# Supplementary Note: Sequence Changes in a Nanobody Modelled Against the Lj965 Prophage Protein

Target, Lj965 prophage protein from Methanosarcinaceae (possibly one domain of it): MSTLTNEEAKNYCRMEKKYLGNNMFYMPGEVHIPLHSVDRECEFILTVRINRVELTKASFQNRVRKSVVLLRIDLGGRMHRNPNHEDVPCPHIHIYKDGYDARWAYPLPSEFSDPSDAFKTLQEFMDYCNITLKPPIQKGLELY

Starting design, a nanobody (VHH): EVQLVESGGGLVQAGGSLRLSCVASGIDISTDEMAWYRQPPGNERDWVATIYGGRTYYADSVKGRFTVSRDNAKNTLYLQMNSLEPEDTATYYCWDAFDFIWGQGTLVTVSS

A model of the two together, with the target as the first chain:
Amino acid sequence: MSTLTNEEAKNYCRMEKKYLGNNMFYMPGEVHIPLHSVDRECEFILTVRINRVELTKASFQNRVRKSVVLLRIDLGGRMHRNPNHEDVPCPHIHIYKDGYDARWAYPLPSEFSDPSDAFKTLQEFMDYCNITLKPPIQKGLELY
Amino acid sequence: EVQLVESGGGLVQAGGSLRLSCVASGIDISTDEMAWYRQPPGNERDWVATIYGGRTYYADSVKGRFTVSRDNAKNTLYLQMNSLEPEDTATYYCWDAFDFIWGQGTLVTVSS
Repeated sequence: MSTLTNEEAKNYCRMEKKYLGNNMFYMPGEVHIPLHSVDRECEFILTVRINRVELTKASFQNRVRKSVVLLRIDLGGRMHRNPNHEDVPCPHIHIYKDGYDARWAYPLPSEFSDPSDAFKTLQEFMDYCNITLKPPIQKGLELY
Repeated sequence: EVQLVESGGGLVQAGGSLRLSCVASGIDISTDEMAWYRQPPGNERDWVATIYGGRTYYADSVKGRFTVSRDNAKNTLYLQMNSLEPEDTATYYCWDAFDFIWGQGTLVTVSS
């Protein structure tokens, strides 16, 4: 497992990220989308999950070095207990902290204007992660 | 005390099969997003498979060969690995995505 300093994690969070593939992605469901830094020296993974039954239940996450979670938003799920034993209600954002992985969660920042709308929140999350060339993710109407 | 404990690793010939287990205690994993990762020698830990919401997802390198499942009565996550190749050699970890909890790992060695 890779350990990042807080400064490294901040730098990765700020780094411009681009989707360089040719795939179209559909929600609800779950996808793992590779992203690259502008110079292609750093790889990131955007994980997008929207529940097929409870469409307000979703999780959006950005990882570096294949497994290190930088940021994650949880919508419509359970409370999270922080390392200081305080509970943070959902929705919340997890932010990487050296020595804690992404175990620290906080209320959503004001950049997230409507957490009841998972697709809007996804677009805002990609902006928050500085994903400037976004993977094409569409709302799909699926028959069960 | 929340713990995830992997077992079932070992030495196997190429083309063989293994089933890994991850037993959870102190946490109920029945509805959690659970995943398997693997760390090849000298490399970063890399995603293998996820189970969540009655669905499973796989890395391209393992599709069709590996199957993730769980037994909620035993609070246990499984990884069935078939048609093993030397490049599958790694320490395999289970991970609970809701609480960011890793197991200790179980070593799989695939000989040619």

Residues were numbered sequentially along each chain, so the nanobody positions do not follow an antibody numbering scheme. Structures and outcomes alike were computed; nothing was measured at the bench.

The modelled site on the target was rich in positive charge. Arg49, Arg52, Arg63, Arg65, Lys66, Arg72, Arg78 and Arg103 all lay within it, interrupted by an acidic spot at Glu30 and a greasy one at Val69. In the starting design, Asp32 and Glu33 of CDR1 formed salt bridges with target Arg78 and Arg49. In CDR2, Thr50 and Tyr57 sat against Glu30, Tyr52 against Arg49, and Arg55 against Arg52. In CDR3, Phe100 covered Val69 and its neighbours, while Phe98 lay on Arg78. The framework also took part: Asp46 formed a salt bridge with Lys66, and Tyr37 a hydrogen bond with Arg63. Each variant below was built from the incumbent, the best design so far, and compared with it.

## 1. Arginine in place of Thr50

Thr50, in CDR2, rested against target Glu30. The edit put a long, positively charged side chain at this spot. It was predicted to destabilize the complex strongly, and the starting design remained the incumbent. The variant's interface was not modelled reliably enough to read new contacts. Opposite charge alone would have favored arginine beside Glu30, so its bulk was the likelier problem.

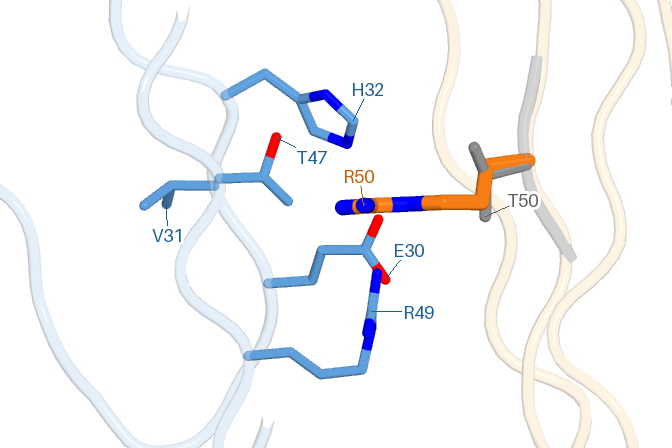
Arginine in place of binder Thr50, laid onto the earlier design's pose near target Glu30, His32 and Arg49; the old side chain is gray, the new one orange and the target's residues blue. The close-ups each come from a single predicted structure, whose polar contacts are dashed; the text counts only contacts that most of the models share.

## 2. Serine in place of Phe100

Phe100, in CDR3, lay across target Val69, Arg72, His94, Ala102 and Arg103, and its backbone formed a hydrogen bond with Arg103. Serine is small and polar. Predicted binding was plainly reduced, and the edit was not kept. No trustworthy contacts could be assigned to Ser100. The loss of a large aromatic surface over Val69 and its neighbours probably accounted for the result.

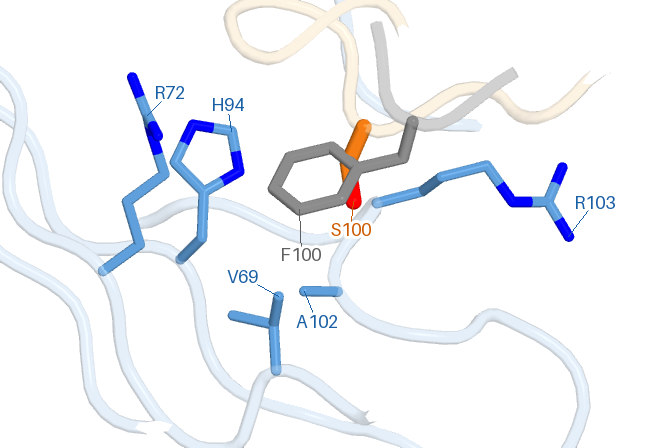
Serine in place of binder Phe100, with target Val69, Arg72, His94, Ala102 and Arg103.

## 3. Aspartate in place of Ala97

Ala97, in CDR3, contributed a backbone hydrogen bond to target Arg72 but no side-chain contact. Aspartate offered a negative charge to a basic neighbourhood. Predicted binding was essentially unchanged, so the incumbent stayed. In the model, Asp97 gained salt bridges with Arg49 and Arg72 and kept the backbone hydrogen bond, while Phe98 added one of its own to Arg72. Elsewhere, Trp47 lost its contact with His32, Tyr52 with Arg49, and Tyr57 with Glu30. These losses may have offset the new charge pairing.

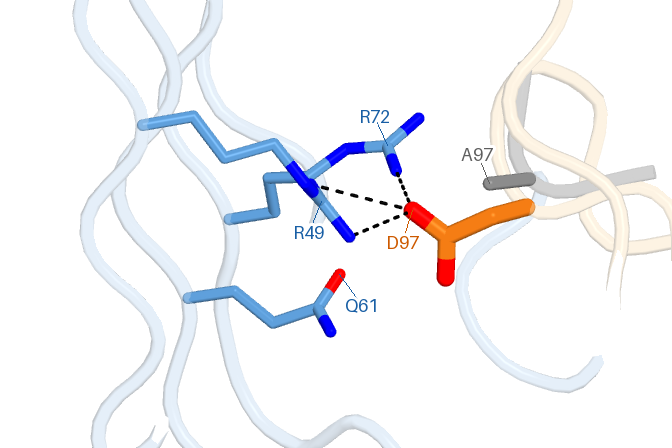
Aspartate in place of binder Ala97, with target Arg49, Gln61 and Arg72.

## 4. Glutamate in place of Asp32 and glutamate in place of Asp99

Asp32, in CDR1, formed a salt bridge with target Arg78. Asp99, in CDR3, made only marginal contact with Arg78, His80 and Arg103. Both edits lengthened the side chain and preserved its charge. The variant was predicted to be about as stable as the incumbent, which was retained. Glu32 kept the salt bridge with Arg78, and Glu99 stayed peripheral, near Arg103 alone. Conserved charge probably explained why so little changed.

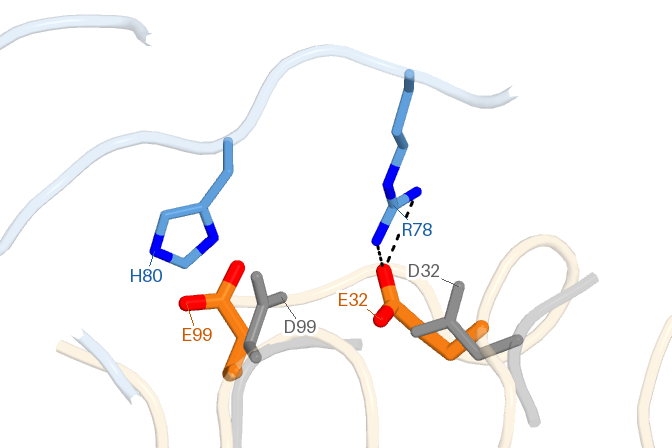
Glutamate in place of binder Asp32 and of binder Asp99, with target Arg78 and His80.

## 5. Glutamate in place of Asp99 and aspartate in place of Phe100

Asp99 was again a marginal contact, whereas Phe100 covered target Val69, Arg72, His94, Ala102 and Arg103 and formed its backbone hydrogen bond to Arg103. Together the edits were predicted to destabilize the complex strongly, and neither was carried forward. The new interface could not be resolved with confidence. Glutamate at 99 had been tolerated alongside Glu32, so suspicion fell on replacing an aromatic residue with a charged one at 100, though this pair did not separate the two effects.

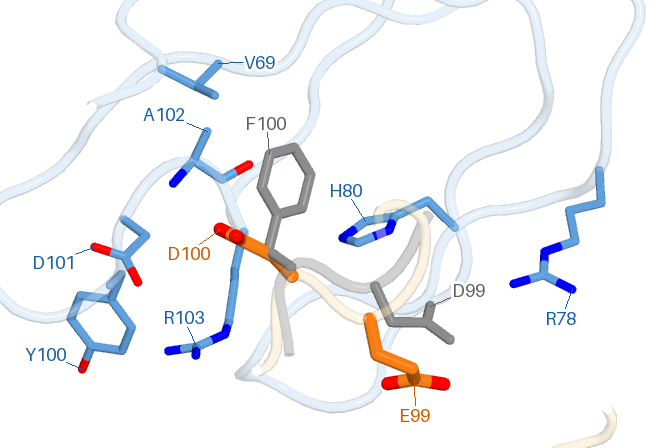
Glutamate in place of binder Asp99 and aspartate in place of binder Phe100, laid onto the earlier design's pose near target Val69, Arg78, His80 and Arg103.

## 6. Aspartate in place of Glu33 and phenylalanine in place of Tyr52

Glu33, in CDR1, formed a salt bridge with target Arg49 but also sat close to Glu30, which carries the same charge. Tyr52, in CDR2, lay against Arg49. The edits shortened one acid and removed a hydroxyl from the other side chain. Predicted binding fell sharply, and the incumbent stood. The model gave no dependable contacts for either new residue. Both changes were chemically modest, and the known contacts did not explain so large a drop or show which edit caused it.

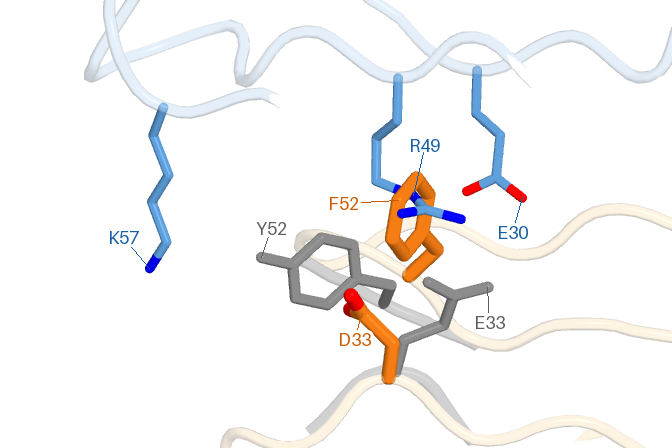
Aspartate in place of binder Glu33 and phenylalanine in place of binder Tyr52, laid onto the earlier design's pose near target Glu30, Arg49 and Lys57.

## 7. Tryptophan in place of Arg55 and arginine in place of Tyr57

Arg55, in CDR2, lay against target Arg52 despite their like charges, and nearby Tyr57 rested on Glu30. The pair of edits removed one positive charge and introduced another. The complex was predicted to be strongly destabilized, so both edits were dropped. Where the new side chains would settle remained unclear. Charge alone would have suggested a gain at both positions; losing the aromatic ring at 57 may have mattered, but the edits were not tested apart.

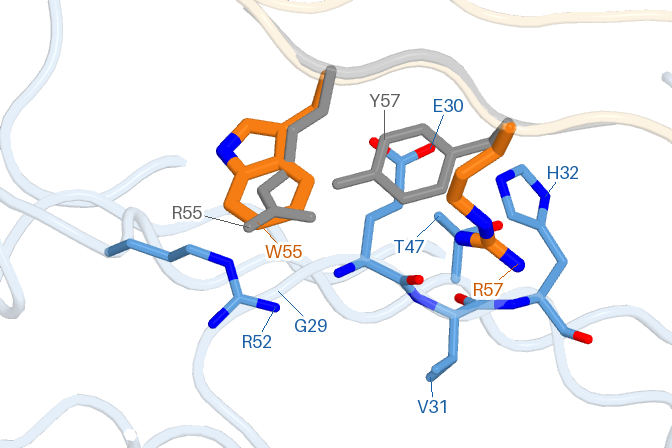
Tryptophan in place of binder Arg55 and arginine in place of binder Tyr57, laid onto the earlier design's pose near target Glu30, His32 and Arg52.

## 8. Tyrosine in place of Glu33 and asparagine in place of Thr50

Glu33 supplied the salt bridge with target Arg49, and Thr50 rested on Glu30. Tyrosine removed the acid, while asparagine kept position 50 polar. Predicted binding was greatly reduced, and the incumbent was unchanged. No reliable placement emerged for either residue. Loss of the negative charge facing Arg49 was a plausible contributor, although the share due to Asn50 could not be told.

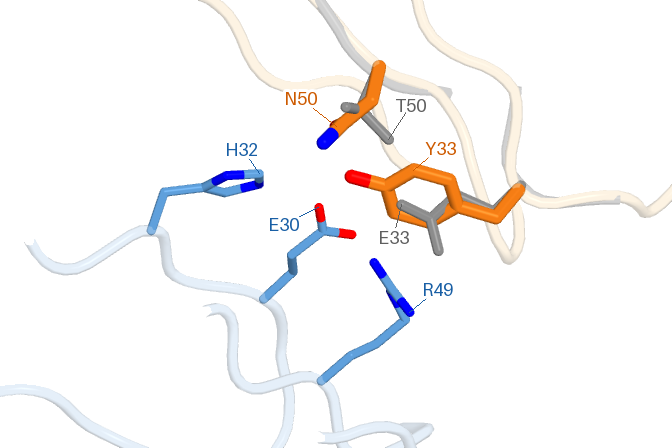
Tyrosine in place of binder Glu33 and asparagine in place of binder Thr50, laid onto the earlier design's pose near target Glu30, His32 and Arg49.

## 9. Glutamate in place of Asp32 and valine in place of Thr50

Asp32 held its salt bridge with target Arg78, and Thr50 its contact with Glu30. Valine is close to threonine in size but lacks the hydroxyl. This variant was predicted to destabilize the complex plainly, and it was set aside. Its contacts could not be read with confidence. Since glutamate at 32 had earlier been neutral beside Glu99, the nonpolar side chain near Glu30 was the likelier cause, without being isolated.

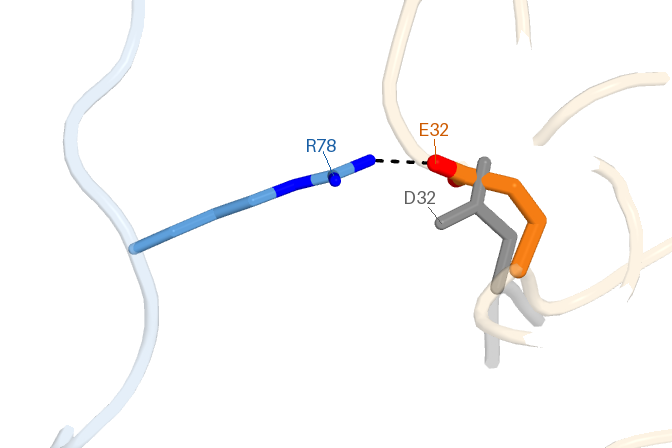
Glutamate in place of binder Asp32, with target Arg78.

## 10. Tyrosine in place of Glu33 and serine in place of Thr50

The same two positions as in variant 8 were edited, with the same starting contacts: Glu33 to target Arg49 and Thr50 to Glu30. Serine kept a hydroxyl at position 50. Even so, a strong loss of stability was predicted, and the incumbent remained in place. Again the new contacts were too uncertain to describe. The shared loss of acid at 33 offered a consistent explanation for both variants, but not a proven one.

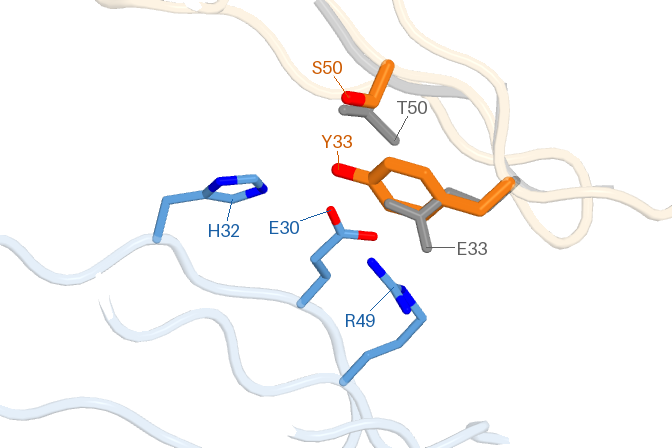
Tyrosine in place of binder Glu33 and serine in place of binder Thr50, laid onto the earlier design's pose near target Glu30, His32 and Arg49.

## 11. Glutamate in place of Tyr52

Tyr52 lay against target Arg49 without any charge pairing. Glutamate exchanged the aromatic ring for a negative charge. The edit was predicted to stabilize the complex by a large margin, and this variant became the new incumbent. Glu52 still lay against Arg49 and now formed a salt bridge with it, although Trp95 lost its contact with Val69. The added pairing of opposite charges was the probable reason.

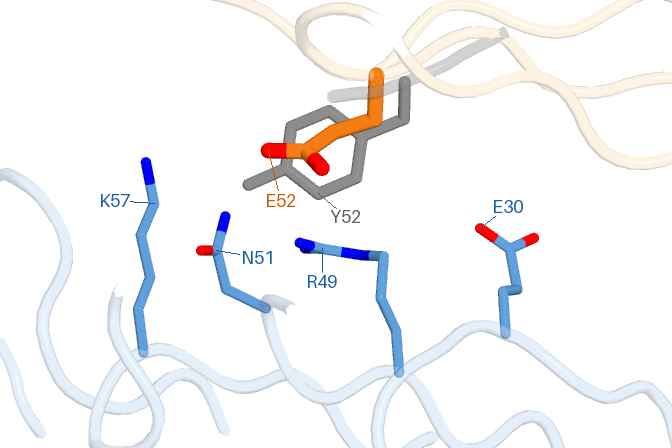
Glutamate in place of binder Tyr52, with target Glu30, Arg49, Asn51 and Lys57.

## 12. Aspartate in place of Glu33 and tyrosine in place of Phe98

In the new incumbent, Glu33 touched and formed a salt bridge with target Arg49, still close to the like charge of Glu30. Phe98, in CDR3, lay on Arg78. Predicted binding was plainly improved, and both edits were carried forward. Asp33 kept the salt bridge, and its closeness to Glu30 was no longer evident. Tyr98 contacted Arg78 and His80, and its side chain formed hydrogen bonds to the backbone of Met79 and Arg81. Tyrosine's added polarity may have helped, but the two contributions were not separated.

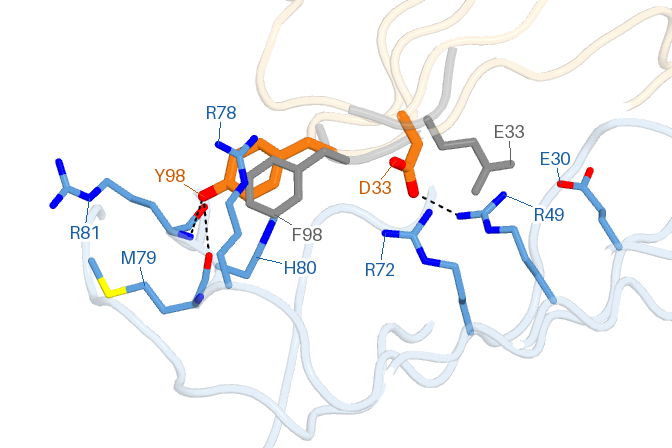
Aspartate in place of binder Glu33 and tyrosine in place of binder Phe98, with target Glu30, Arg49, Arg78, Met79, His80 and Arg81.

## 13. Aspartate in place of Tyr57 and asparagine in place of Phe100

Tyr57 rested on target Gly29 and Glu30, and Phe100 retained its broad contact around Val69 and its backbone hydrogen bond to Arg103. Both edits replaced an aromatic residue with a smaller polar or charged one. The complex was predicted to be strongly destabilized, leaving the incumbent as it was. The new side chains had no credible modelled position. Loss of aromatic surface, together with a like charge brought near Glu30, fitted the outcome.

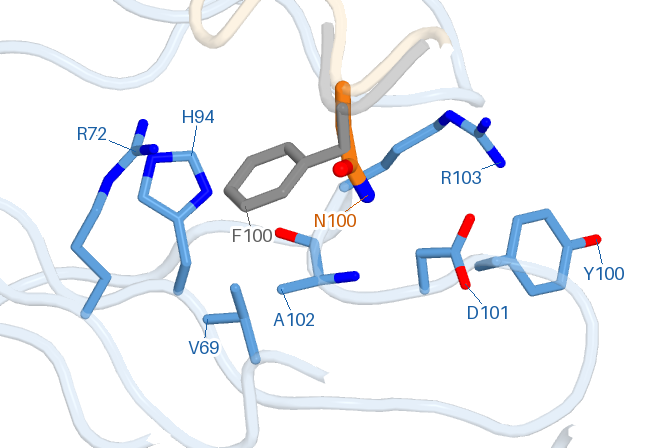
Asparagine in place of binder Phe100, laid onto the earlier design's pose near target Val69, Arg72, His94, Ala102 and Arg103.

## 14. Lysine in place of Thr50

In this incumbent, Thr50 both touched target Glu30 and formed a hydrogen bond with it. Lysine was longer and positively charged. Predicted binding was sharply reduced, and threonine was retained. Here the contacts could be read: Lys50 formed a hydrogen bond with His32 instead of Glu30, while Trp47 lost its contact with His32, Arg55 with Arg52, and Tyr57 with Glu30. The larger side chain probably disturbed its surroundings, in keeping with the result for arginine.

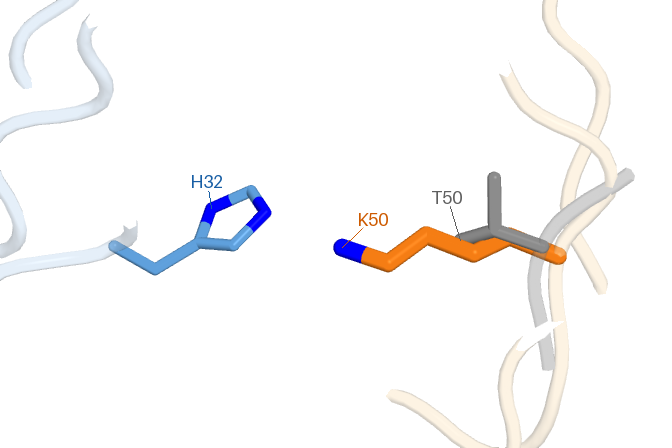
Lysine in place of binder Thr50, with the old binder laid onto the new pose, near target His32.

## 15. Isoleucine in place of Thr31 and histidine in place of Tyr98

Thr31, in CDR1, formed a hydrogen bond with target Arg78. Tyr98 touched Arg78 and His80 and had side-chain hydrogen bonds to the backbone of Met79 and Arg81. The variant was predicted to stabilize the complex plainly further, and it became the incumbent. Ile31 now lay against Arg78, and His98 both touched that arginine and formed a hydrogen bond with it. The contacts with His80, Met79 and Arg81 were gone, so the contacts alone did not explain the gain, nor did they show which edit produced it.

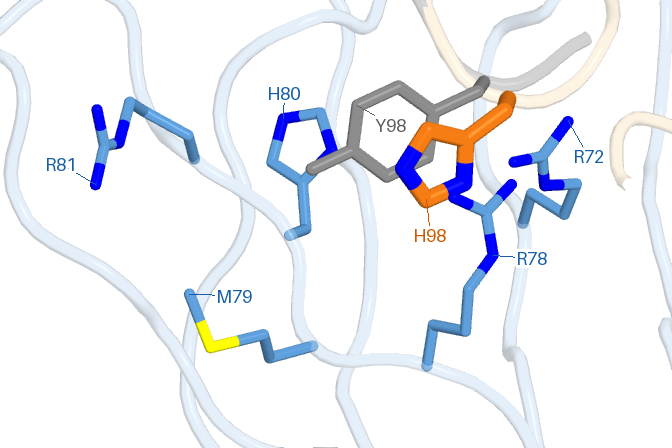
Histidine in place of binder Tyr98, with target Arg72, Arg78, Met79, His80 and Arg81.

## The best design

The variant with Ile31 and His98 was the best overall. It also carried Asp33 and Glu52, and its predicted binding was far better than that of the starting design.

Final design: EVQLVESGGGLVQAGGSLRLSCVASGIDISIDDMAWYRQPPGNERDWVATIEGGRTYYADSVKGRFTVSRDNAKNTLYLQMNSLEPEDTATYYCWDAHDFIWGQGTLVTVSS

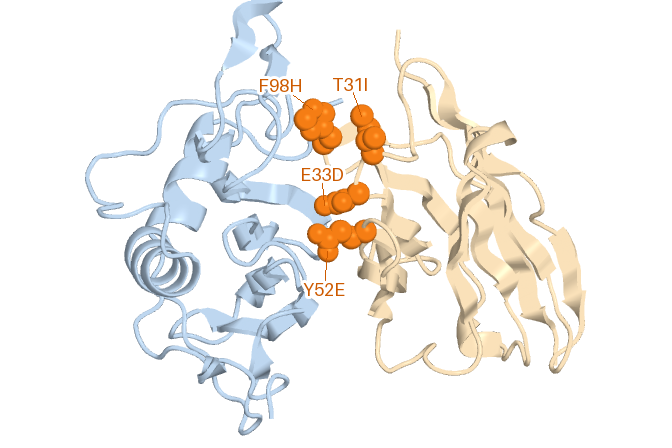
The whole final complex, with the target in pale blue, the binder in pale orange, and the side chains that differ from the start as orange spheres.

## What this target wants from a binder

The predictions favored acids facing the target's arginines. The clearest lesson was at position 52, where glutamate alone, paired with Arg49, brought a large predicted gain. An acid at 33 also appeared valuable: both variants with tyrosine there fared badly, though each carried a second edit. Aspartate at 33 appeared in one poor pair and one improved pair, so its own effect stayed open. At 32, either acid could pair with Arg78. More charge was not always better, since aspartate at 97 gained salt bridges without a predicted benefit.

Position 100 called for a large aromatic side chain over Val69 and its neighbours. Serine alone reduced predicted binding, and aspartate and asparagine did so within pairs. Position 50, beside Glu30, favored threonine: arginine and lysine failed on their own, and asparagine, serine and valine failed in company. Long, positively charged side chains were best avoided there, despite the nearby acid. Tyrosine at 57 also seemed worth keeping, although its replacements were tried only in pairs.

Near Arg78, isoleucine at 31 and histidine at 98 suited the best design, but their separate effects were unknown. The framework contacts of Tyr37, Asp46 and Trp47 were never edited; keeping them was a cautious choice rather than a tested rule.